A review of swaps in a minibinder against a Bacillota HTH-like domain-containing protein

The target is an HTH-like domain-containing protein from Bacillota, or possibly one domain of it: MRSSYYDSKNKQESNRARENKELTEKIKEIHLKSSKRYGAPKIHEALKKASYVVSEKRVQRLMKKAGIRSIITKK

The starting design is a 90-residue minibinder: PNEDLVKSATAYVQVEKGAEQEATATATVKNGKLYAVFTYDDDGTTRTAKADNIDVSDLTFVGDTYFGEADLIDDSGKDVYVDFEIIFAQ

Backbone model:
């Protein structure tokens, strides 16, 4: 078996899983500071300003995984 | 076990500590276990990483989407971190 993946009992918190968790918490913080108005592009911009190296697509996925949706489009 | 239950699968991979990149994912479910093949282009070369025997009940379910993560070894022997999403047909 070439894959290192196994069922949940063998699922260890990797450095990547920890980074995703930390990044998700930062995304939640930025989202709340914006009164839940920022979407992925603005959150990505804020993360870049805070020296996080992350793609906008990764921000989108982490937001979706965390159930974070912006309250936006008040025209 | 019905492989037609997988409506869509998308994935992103990180080779070693490199930048995240998009990957094509194919996935089947058999007896509650997920089997997936992730394919991506690495500098003009097609690479694959396979995940098997993933318990679907261990995936994170949000909305109608199942999320999973895996540390894999690709066909070149490099460590690959995969972040994937699956939507089952209903």
């Amino acid at each position: 078996m070439r894959s290192s993946y196994y069922d949940s009992k063998n699922k260890q918190e990797s450095n990547r899983a920890r980074e995703n968790k930390e990044l998700t918490e930062k995304i939640k913080e930025i989202h709340l500071k914006s009164s839940k108005r920022y979407g992925a592009p603005k959150i990505h911009e804020a993360l870049k300003k805070a020296s996080y190296v992350v793609s906008e697509k990764r921000v989108q996925r982490l937001m979706k995984k965390a159930g974070i949706r912006s309250i936006i489009t008040k025209k | 076990p019905n492989e037609d239950l997988v409506k869509s699968a998308t994935a992103y991979v990180q080779v070693e500590k490199g930048a995240e990149q998009e990957a094509t994912a194919t996935a089947t479910v058999k007896n509650g276990k997920l089997y997936a093949v992730f394919t991506y282009d690495d500098d003009g070369t097609t690479r694959t990483a396979k995940a098997d025997n993933i318990d679907v009940s261990d995936l994170t379910f949000v909305g109608d989407t199942y999320f999973g993560e895996a540390d894999l070894i690709d066909d070149s022997g490099k460590d690959v971190y995969v972040d994937f999403e699956i939507i089952f047909a209903q």

All structures and binding effects here are model predictions, so experiments might show something different.

The first candidate makes three swaps in the binder: E20→D in a loop, and F67→L and E69→S on strand 6. The starting design, which is the initial baseline, has no reliable pose, so the old residues have no assignable contacts. With these swaps in place, predicted binding falls, and they are dropped. The candidate has no reliable pose either, leaving the loss unexplained.

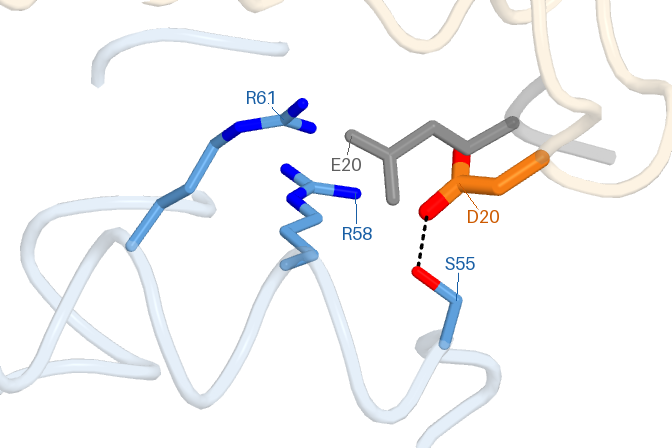
Binder swap E20→D, with the old side chain in gray, the new one in orange, and target residues S55, R58 and R61 in blue. These views use one predicted model apiece and draw its polar contacts as dashes; the description keeps to bonds found in a majority of the models.

The next candidate combines V62→N on binder strand 5 with E69→D and D71→T on strand 6, again without known contacts. It is predicted to bind much like the baseline and is not kept. This rearrangement of polar and acidic groups leaves the binder's placement uncertain.

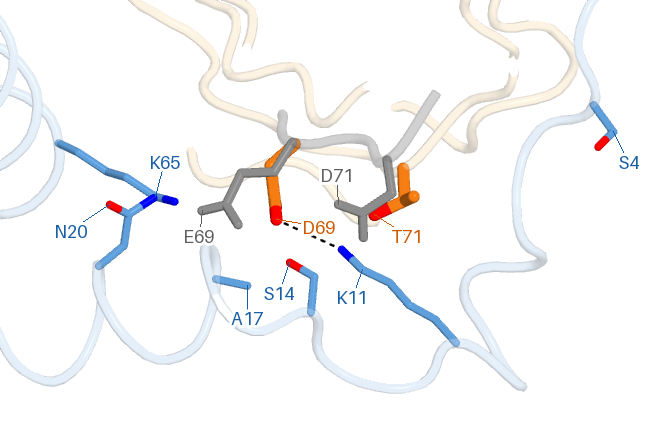
Binder swaps E69→D and D71→T, with target residues including K11, S14, A17 and N20.

Y12→W enlarges an aromatic side chain on binder strand 1 that has no established partner. For this variant, we'd expect binding on par with the baseline's, so tyrosine stays. The larger ring alone does not settle the binder on the target.

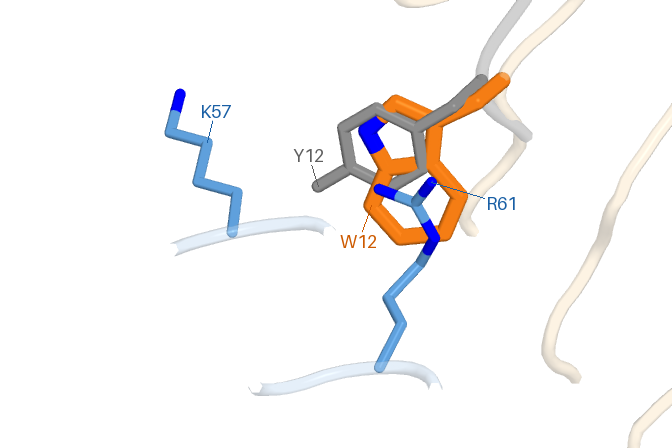
Binder swap Y12→W, with target K57 and R61.

E20→Q in the loop, E69→F on strand 6 and Y81→F on strand 7 remove two acids and a hydroxyl from the binder, none with a defined contact. With these in place, modelled binding falls, and the starting design remains the baseline. There is no trustworthy pose from which to read a cause.

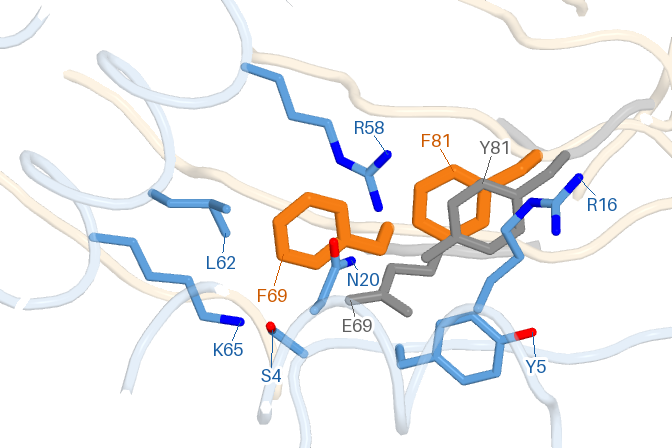
Binder swaps E69→F and Y81→F, with target residues including Y5, R16, N20 and K65.

Another candidate pairs V62→T on strand 5 with E69→H on strand 6, where the old residues' partners are likewise unknown. It is predicted to bind the target more tightly and becomes the baseline. A defined pose now appears. Binder T62 rests against target K65 and hydrogen-bonds to its backbone, while binder H69 grazes target A17. Threonine keeps valine's branched shape and adds a hydroxyl, which plausibly anchors it near the end of that target helix. The swaps arrive together, however, so neither can take the credit alone.

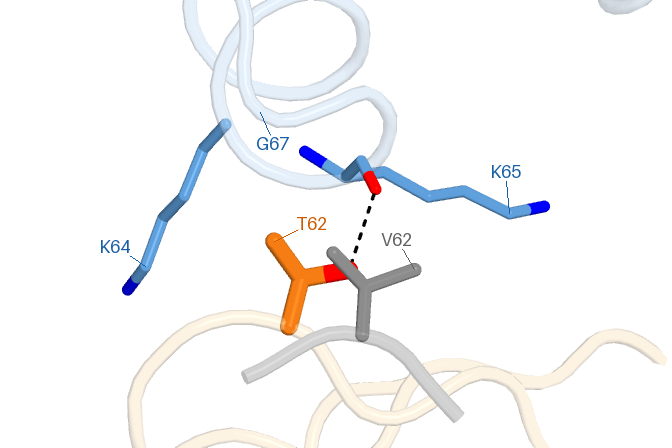
Binder swap V62→T, with target K64, K65 and G67.

K50→I replaces a lysine on binder strand 4 that has no lasting contact with the target. We'd expect binding comparable to the baseline's, and the swap is not adopted. The isoleucine only brushes target S3 and S4, and the pose shifts. Target R16 trades binder Q14 for contact with H69 and a salt bridge with D83, while binder Y81 moves from target A17 and N20 to S14. These gains and losses may roughly cancel.

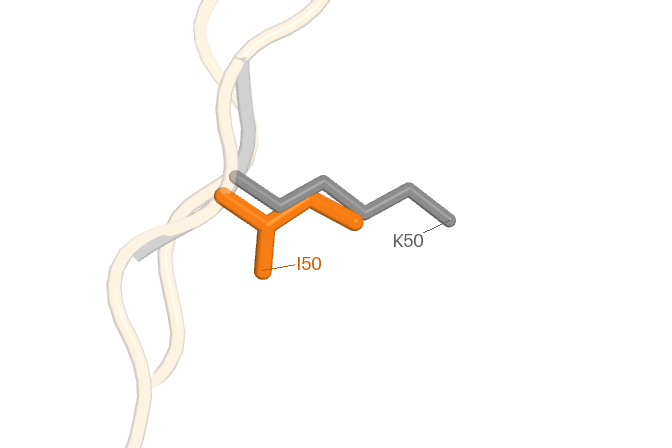
Binder swap K50→I, with no target residue near enough to show.

The next candidate carries Y12→W, the loop swap S57→A, and A70→V on strand 6. In the baseline, binder Y12 lies against target R61, binder A70 just reaches target Y5, and binder S57 has no steady partner. With all three in place, predicted binding rises, and they are carried forward.

Binder W12 now spans target K57 and R61, binder V70 packs against target Y5, and binder A57 stays out of contact. Elsewhere, binder H69 and D83 engage target R16 in place of Q14, binder Y81 moves from target A17 to S14, and binder D71 leaves target Y6. A broad ring suits the long stems of lysine and arginine, and valine offers more nonpolar surface than alanine. Either could contribute, although Y12→W made no clear difference before the binder had a pose.

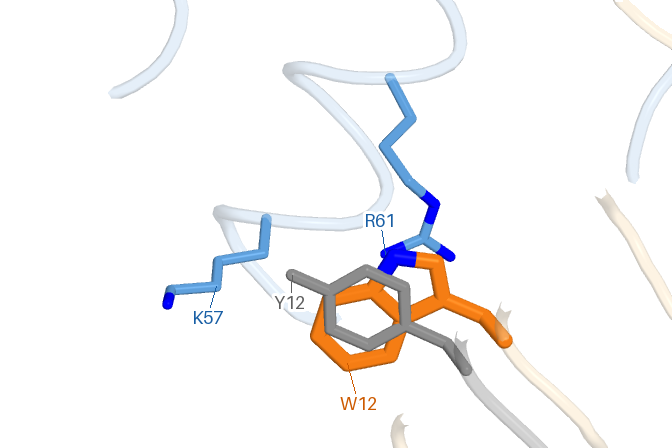
Binder swap Y12→W, shown beside target K57 and R61.

T45→V exchanges a hydroxyl for a methyl at a strand 4 position with no persistent target contact. The variant is computed to bind just like the baseline, and threonine is retained. Valine finds no partner either, which probably explains the indifference.

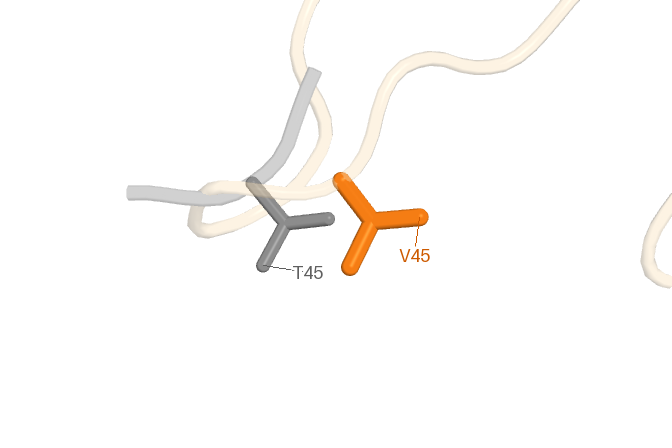
Binder swap T45→V, with no target residue in drawing range.

E3→D in a binder loop comes with S71 and K73 on strand 6, through D71→S and I73→K. Beforehand, binder D71 forms a salt bridge with target K11 and a hydrogen bond to target S14, binder I73 leans on target Y6, and binder E3 has no stable contact. For this variant, we'd expect stronger binding than the baseline's, and all three swaps are kept.

Binder S71 only skims target Y5 and S14, and binder D3 and K73 hold nothing steadily. However, binder T65 gains a hydrogen bond to target K64, and binder D83 settles against target R16. Giving up local contacts may let the rest of the sheet sit better, though this candidate cannot say which swap is responsible.

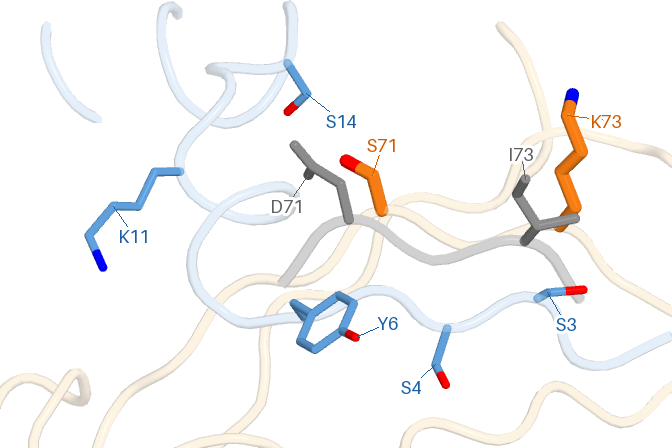
Binder swaps D71→S and I73→K, with target residues including Y6, K11 and S14.

F67→Q changes the strand 6 phenylalanine that lies across target K64 and K65. With glutamine in place, predicted binding falls sharply, and the swap is rejected. The binder no longer has a dependable pose. The ring likely provides a nonpolar platform for the hydrocarbon portions of both lysines, which a flexible polar amide would replace poorly.

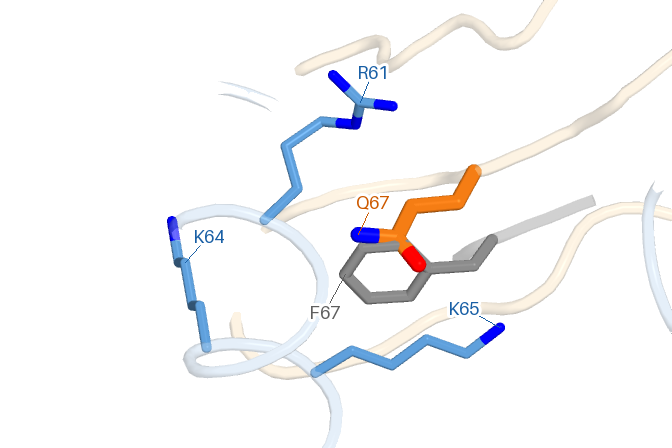
Binder swap F67→Q, with target R61, K64 and K65.

L34→I alters a residue on binder strand 3 that does not consistently touch the target. The candidate is predicted to bind about as tightly as the baseline, so leucine stays. Isoleucine also remains off the interface, where such a conservative change probably matters little.

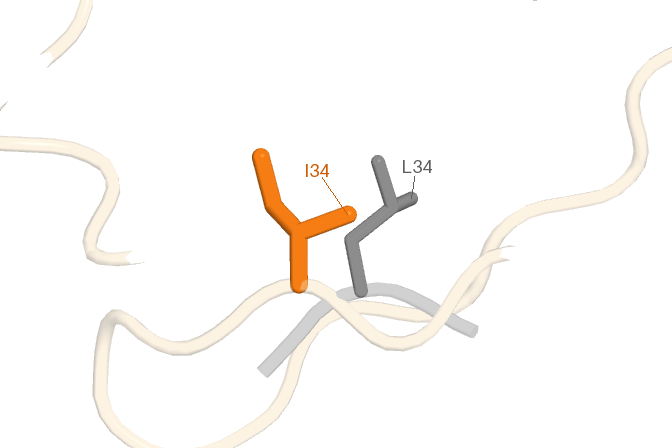
Binder swap L34→I, with no target residue close enough to appear.

D74→N neutralizes a strand 6 aspartate that lightly touches target S3. We'd expect this variant to bind more strongly, and it becomes the baseline. Binder N74 has no steady partner, and binder D83 loses its packing against target R16, so the contacts do not explain the gain.

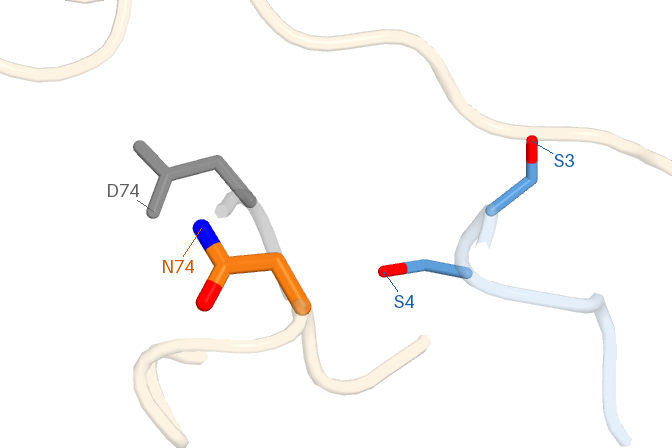
Binder swap D74→N, with target S3 and S4.

L72→F puts a ring in place of the strand 6 leucine that sits against target S4. With this swap, modelled binding stays level, and leucine is retained. Phenylalanine meets the same serine, suggesting that its extra bulk finds little more to cover.

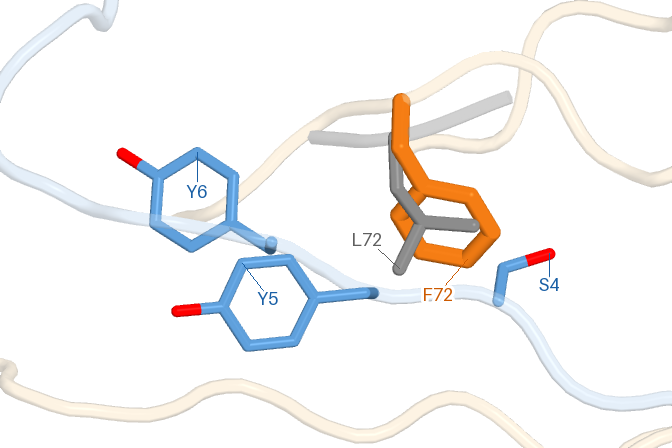
Binder swap L72→F, with target S4, Y5 and Y6.

H69→L replaces the binder histidine that now hydrogen-bonds to target S14 and rests on target R16 and A17. The variant is predicted to bind more loosely and is set aside. Leucine preserves the packing but cannot make the hydrogen bond. This position appears to benefit from a side chain that does both jobs.

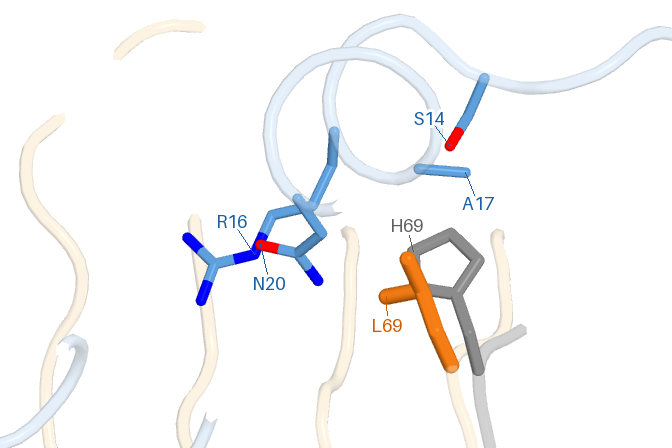
Binder swap H69→L, with target S14, R16, A17 and N20.

The next candidate combines W12→D, T62→D and S71→I. Binder W12 covers target R61, binder T62 holds target K65 through packing and a hydrogen bond to its backbone, and binder S71 grazes target Y6, K11 and S14. We'd expect binding far weaker than the baseline's, and none of the swaps is kept. No convincing pose remains. Acids might seem to suit these basic target residues, but they cost an aromatic surface and a hydrogen-bond donor, while isoleucine adds bulk. Any of these changes could be responsible.

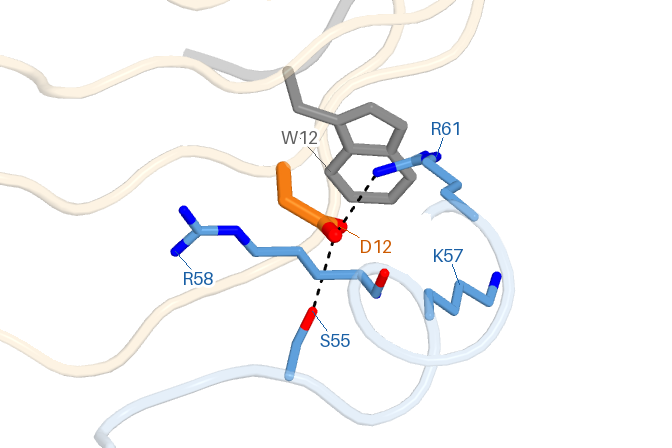
Binder swap W12→D, with target S55, K57, R58 and R61.

Q14→W on strand 1 is tried with K50→S and A51→I on strand 4. Binder Q14 brushes target R16, binder K50 now lies against target S3, and binder A51 has no regular contact. With these swaps in place, computed binding falls steeply, and the baseline stands.

Binder W14 presses on target R16 and R58, while binder S50 and I51 have no firm partners. The pose shifts, giving binder G18 a backbone hydrogen bond to target R16 and bringing binder Y81 onto target A17. In exchange, binder E20 loses its salt bridge with target R16, and binder H69 loses its hold on target S14 and R16. The tryptophan may disrupt the network around that arginine, but its effect is not isolated.

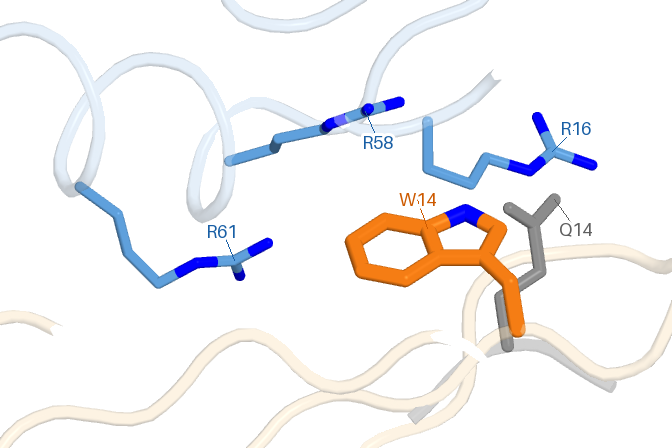
Binder swap Q14→W, with target R16, R58 and R61.

K50→I is then tried alone on the current baseline, where the lysine rests on target S3. This candidate is predicted to bind more tightly and is adopted. Binder I50 packs against target Y5 and forms backbone-to-backbone hydrogen bonds with target S4 and Y6, while binder T48 pairs likewise with target R2 and S4. Binder strand 4 thus joins the target's N-terminal strand as in a β-sheet.

Isoleucine favors an extended backbone and offers a nonpolar face to the tyrosine, which probably encourages this pairing. The same swap was neutral earlier, so its value seems to depend on the changes adopted since.

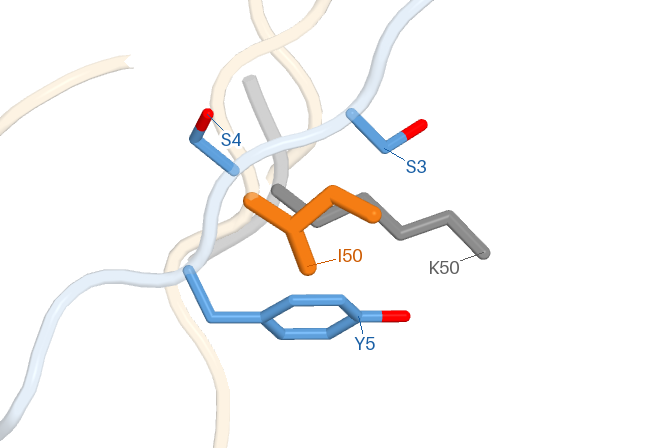
Binder swap K50→I, with target S3, S4 and Y5.

Another candidate brings together W12→Y, R47→K on strand 4, and T62→D. Binder W12 lies on target R61, binder R47 contacts target R2 despite their like charges, and binder T62 still holds target K65. For this variant, we'd expect much weaker binding, and it is discarded.

Binder Y12 keeps the contact with target R61, but binder K47 only grazes target M1, and binder D62 scarcely reaches target K65. Binder T48 loses its strand pairing and binder T65 its packing on target K64, although binder D83 regains packing on target R16. Aspartate cannot donate a hydrogen bond as threonine can, and both candidates containing T62→D fare badly. That makes it a suspect, though it is never tested alone.

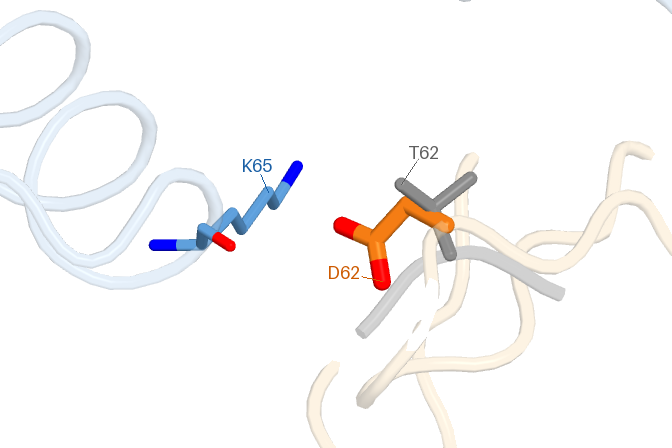
Binder swap T62→D beside target K65, with the old binder laid onto the new pose.

S71→D restores the original aspartate where the binder's serine lightly touches target Y6 and S14. With it in place, predicted binding falls sharply, so serine stays. Binder D71 packs against target S14 and hydrogen-bonds to it, but binder H69 loses its own bond to that serine and its contact with target R16. Binder L72 also comes off target S4. In this pose the aspartate appears to compete with the histidine, gaining a local contact at its neighbors' expense.

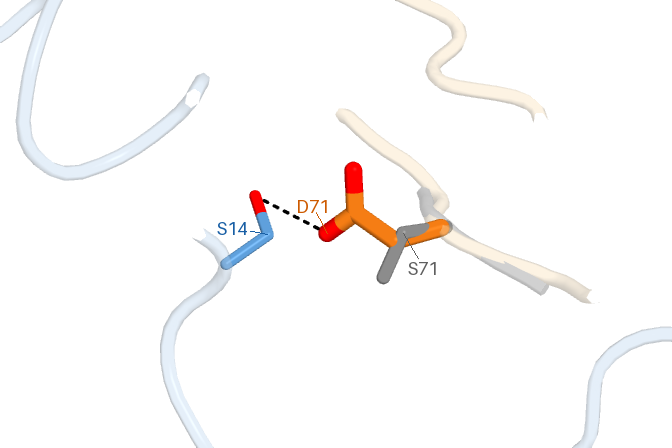
Binder swap S71→D, with target S14.

The best design overall carries E3→D, Y12→W, K50→I, S57→A, V62→T, E69→H, A70→V, D71→S, I73→K and D74→N. It is predicted to bind far better than the starting design, with a confidently modelled interface.

Its sequence is: PNDDLVKSATAWVQVEKGAEQEATATATVKNGKLYAVFTYDDDGTTRTAIADNIDVADLTFTGDTYFGHVSLKNDSGKDVYVDFEIIFAQ

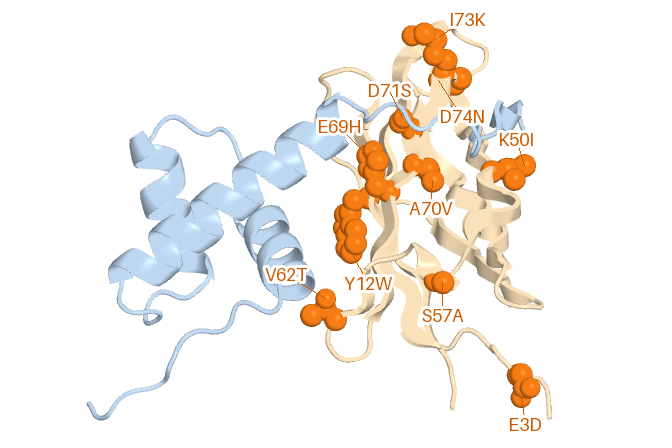
The whole final complex, with the target in pale blue, the binder in pale orange, and side chains that differ from the start as orange spheres.

The predictions favor a binder that offers a strand edge to target R2 through Y6. Binder T48 and I50 supply the backbone pairing, with a branched nonpolar side chain at position 50 against target Y5. Binder I54, V70 and L72 add aliphatic surface around target Y6.

Along the target helix bearing R61, K64 and K65, they favor aromatic surfaces and a well-placed hydroxyl. Binder W12 covers the arginine, binder F67 supports both lysines, and binder T62 bonds to the backbone of target K65. Acids fit where they reach a partner, with binder E20 bridging to target R16 and R61, binder D83 to target R16, and binder E85 to target K64. Near target S14 and R16, the preference is for a binder residue that both packs and hydrogen-bonds, as H69 does, with a small neutral serine at binder position 71. Asparagine is also favored over aspartate at binder position 74.

The predictions argue against glutamine at binder position 67, leucine at 69 and aspartate at 71. Less certainly, because the swaps came in groups, they also disfavor aspartate at 12 or 62 and a bulky ring at 14. Although this target surface is rich in positive charge, they favor preserving the packing and hydrogen-bond network over adding acids to it.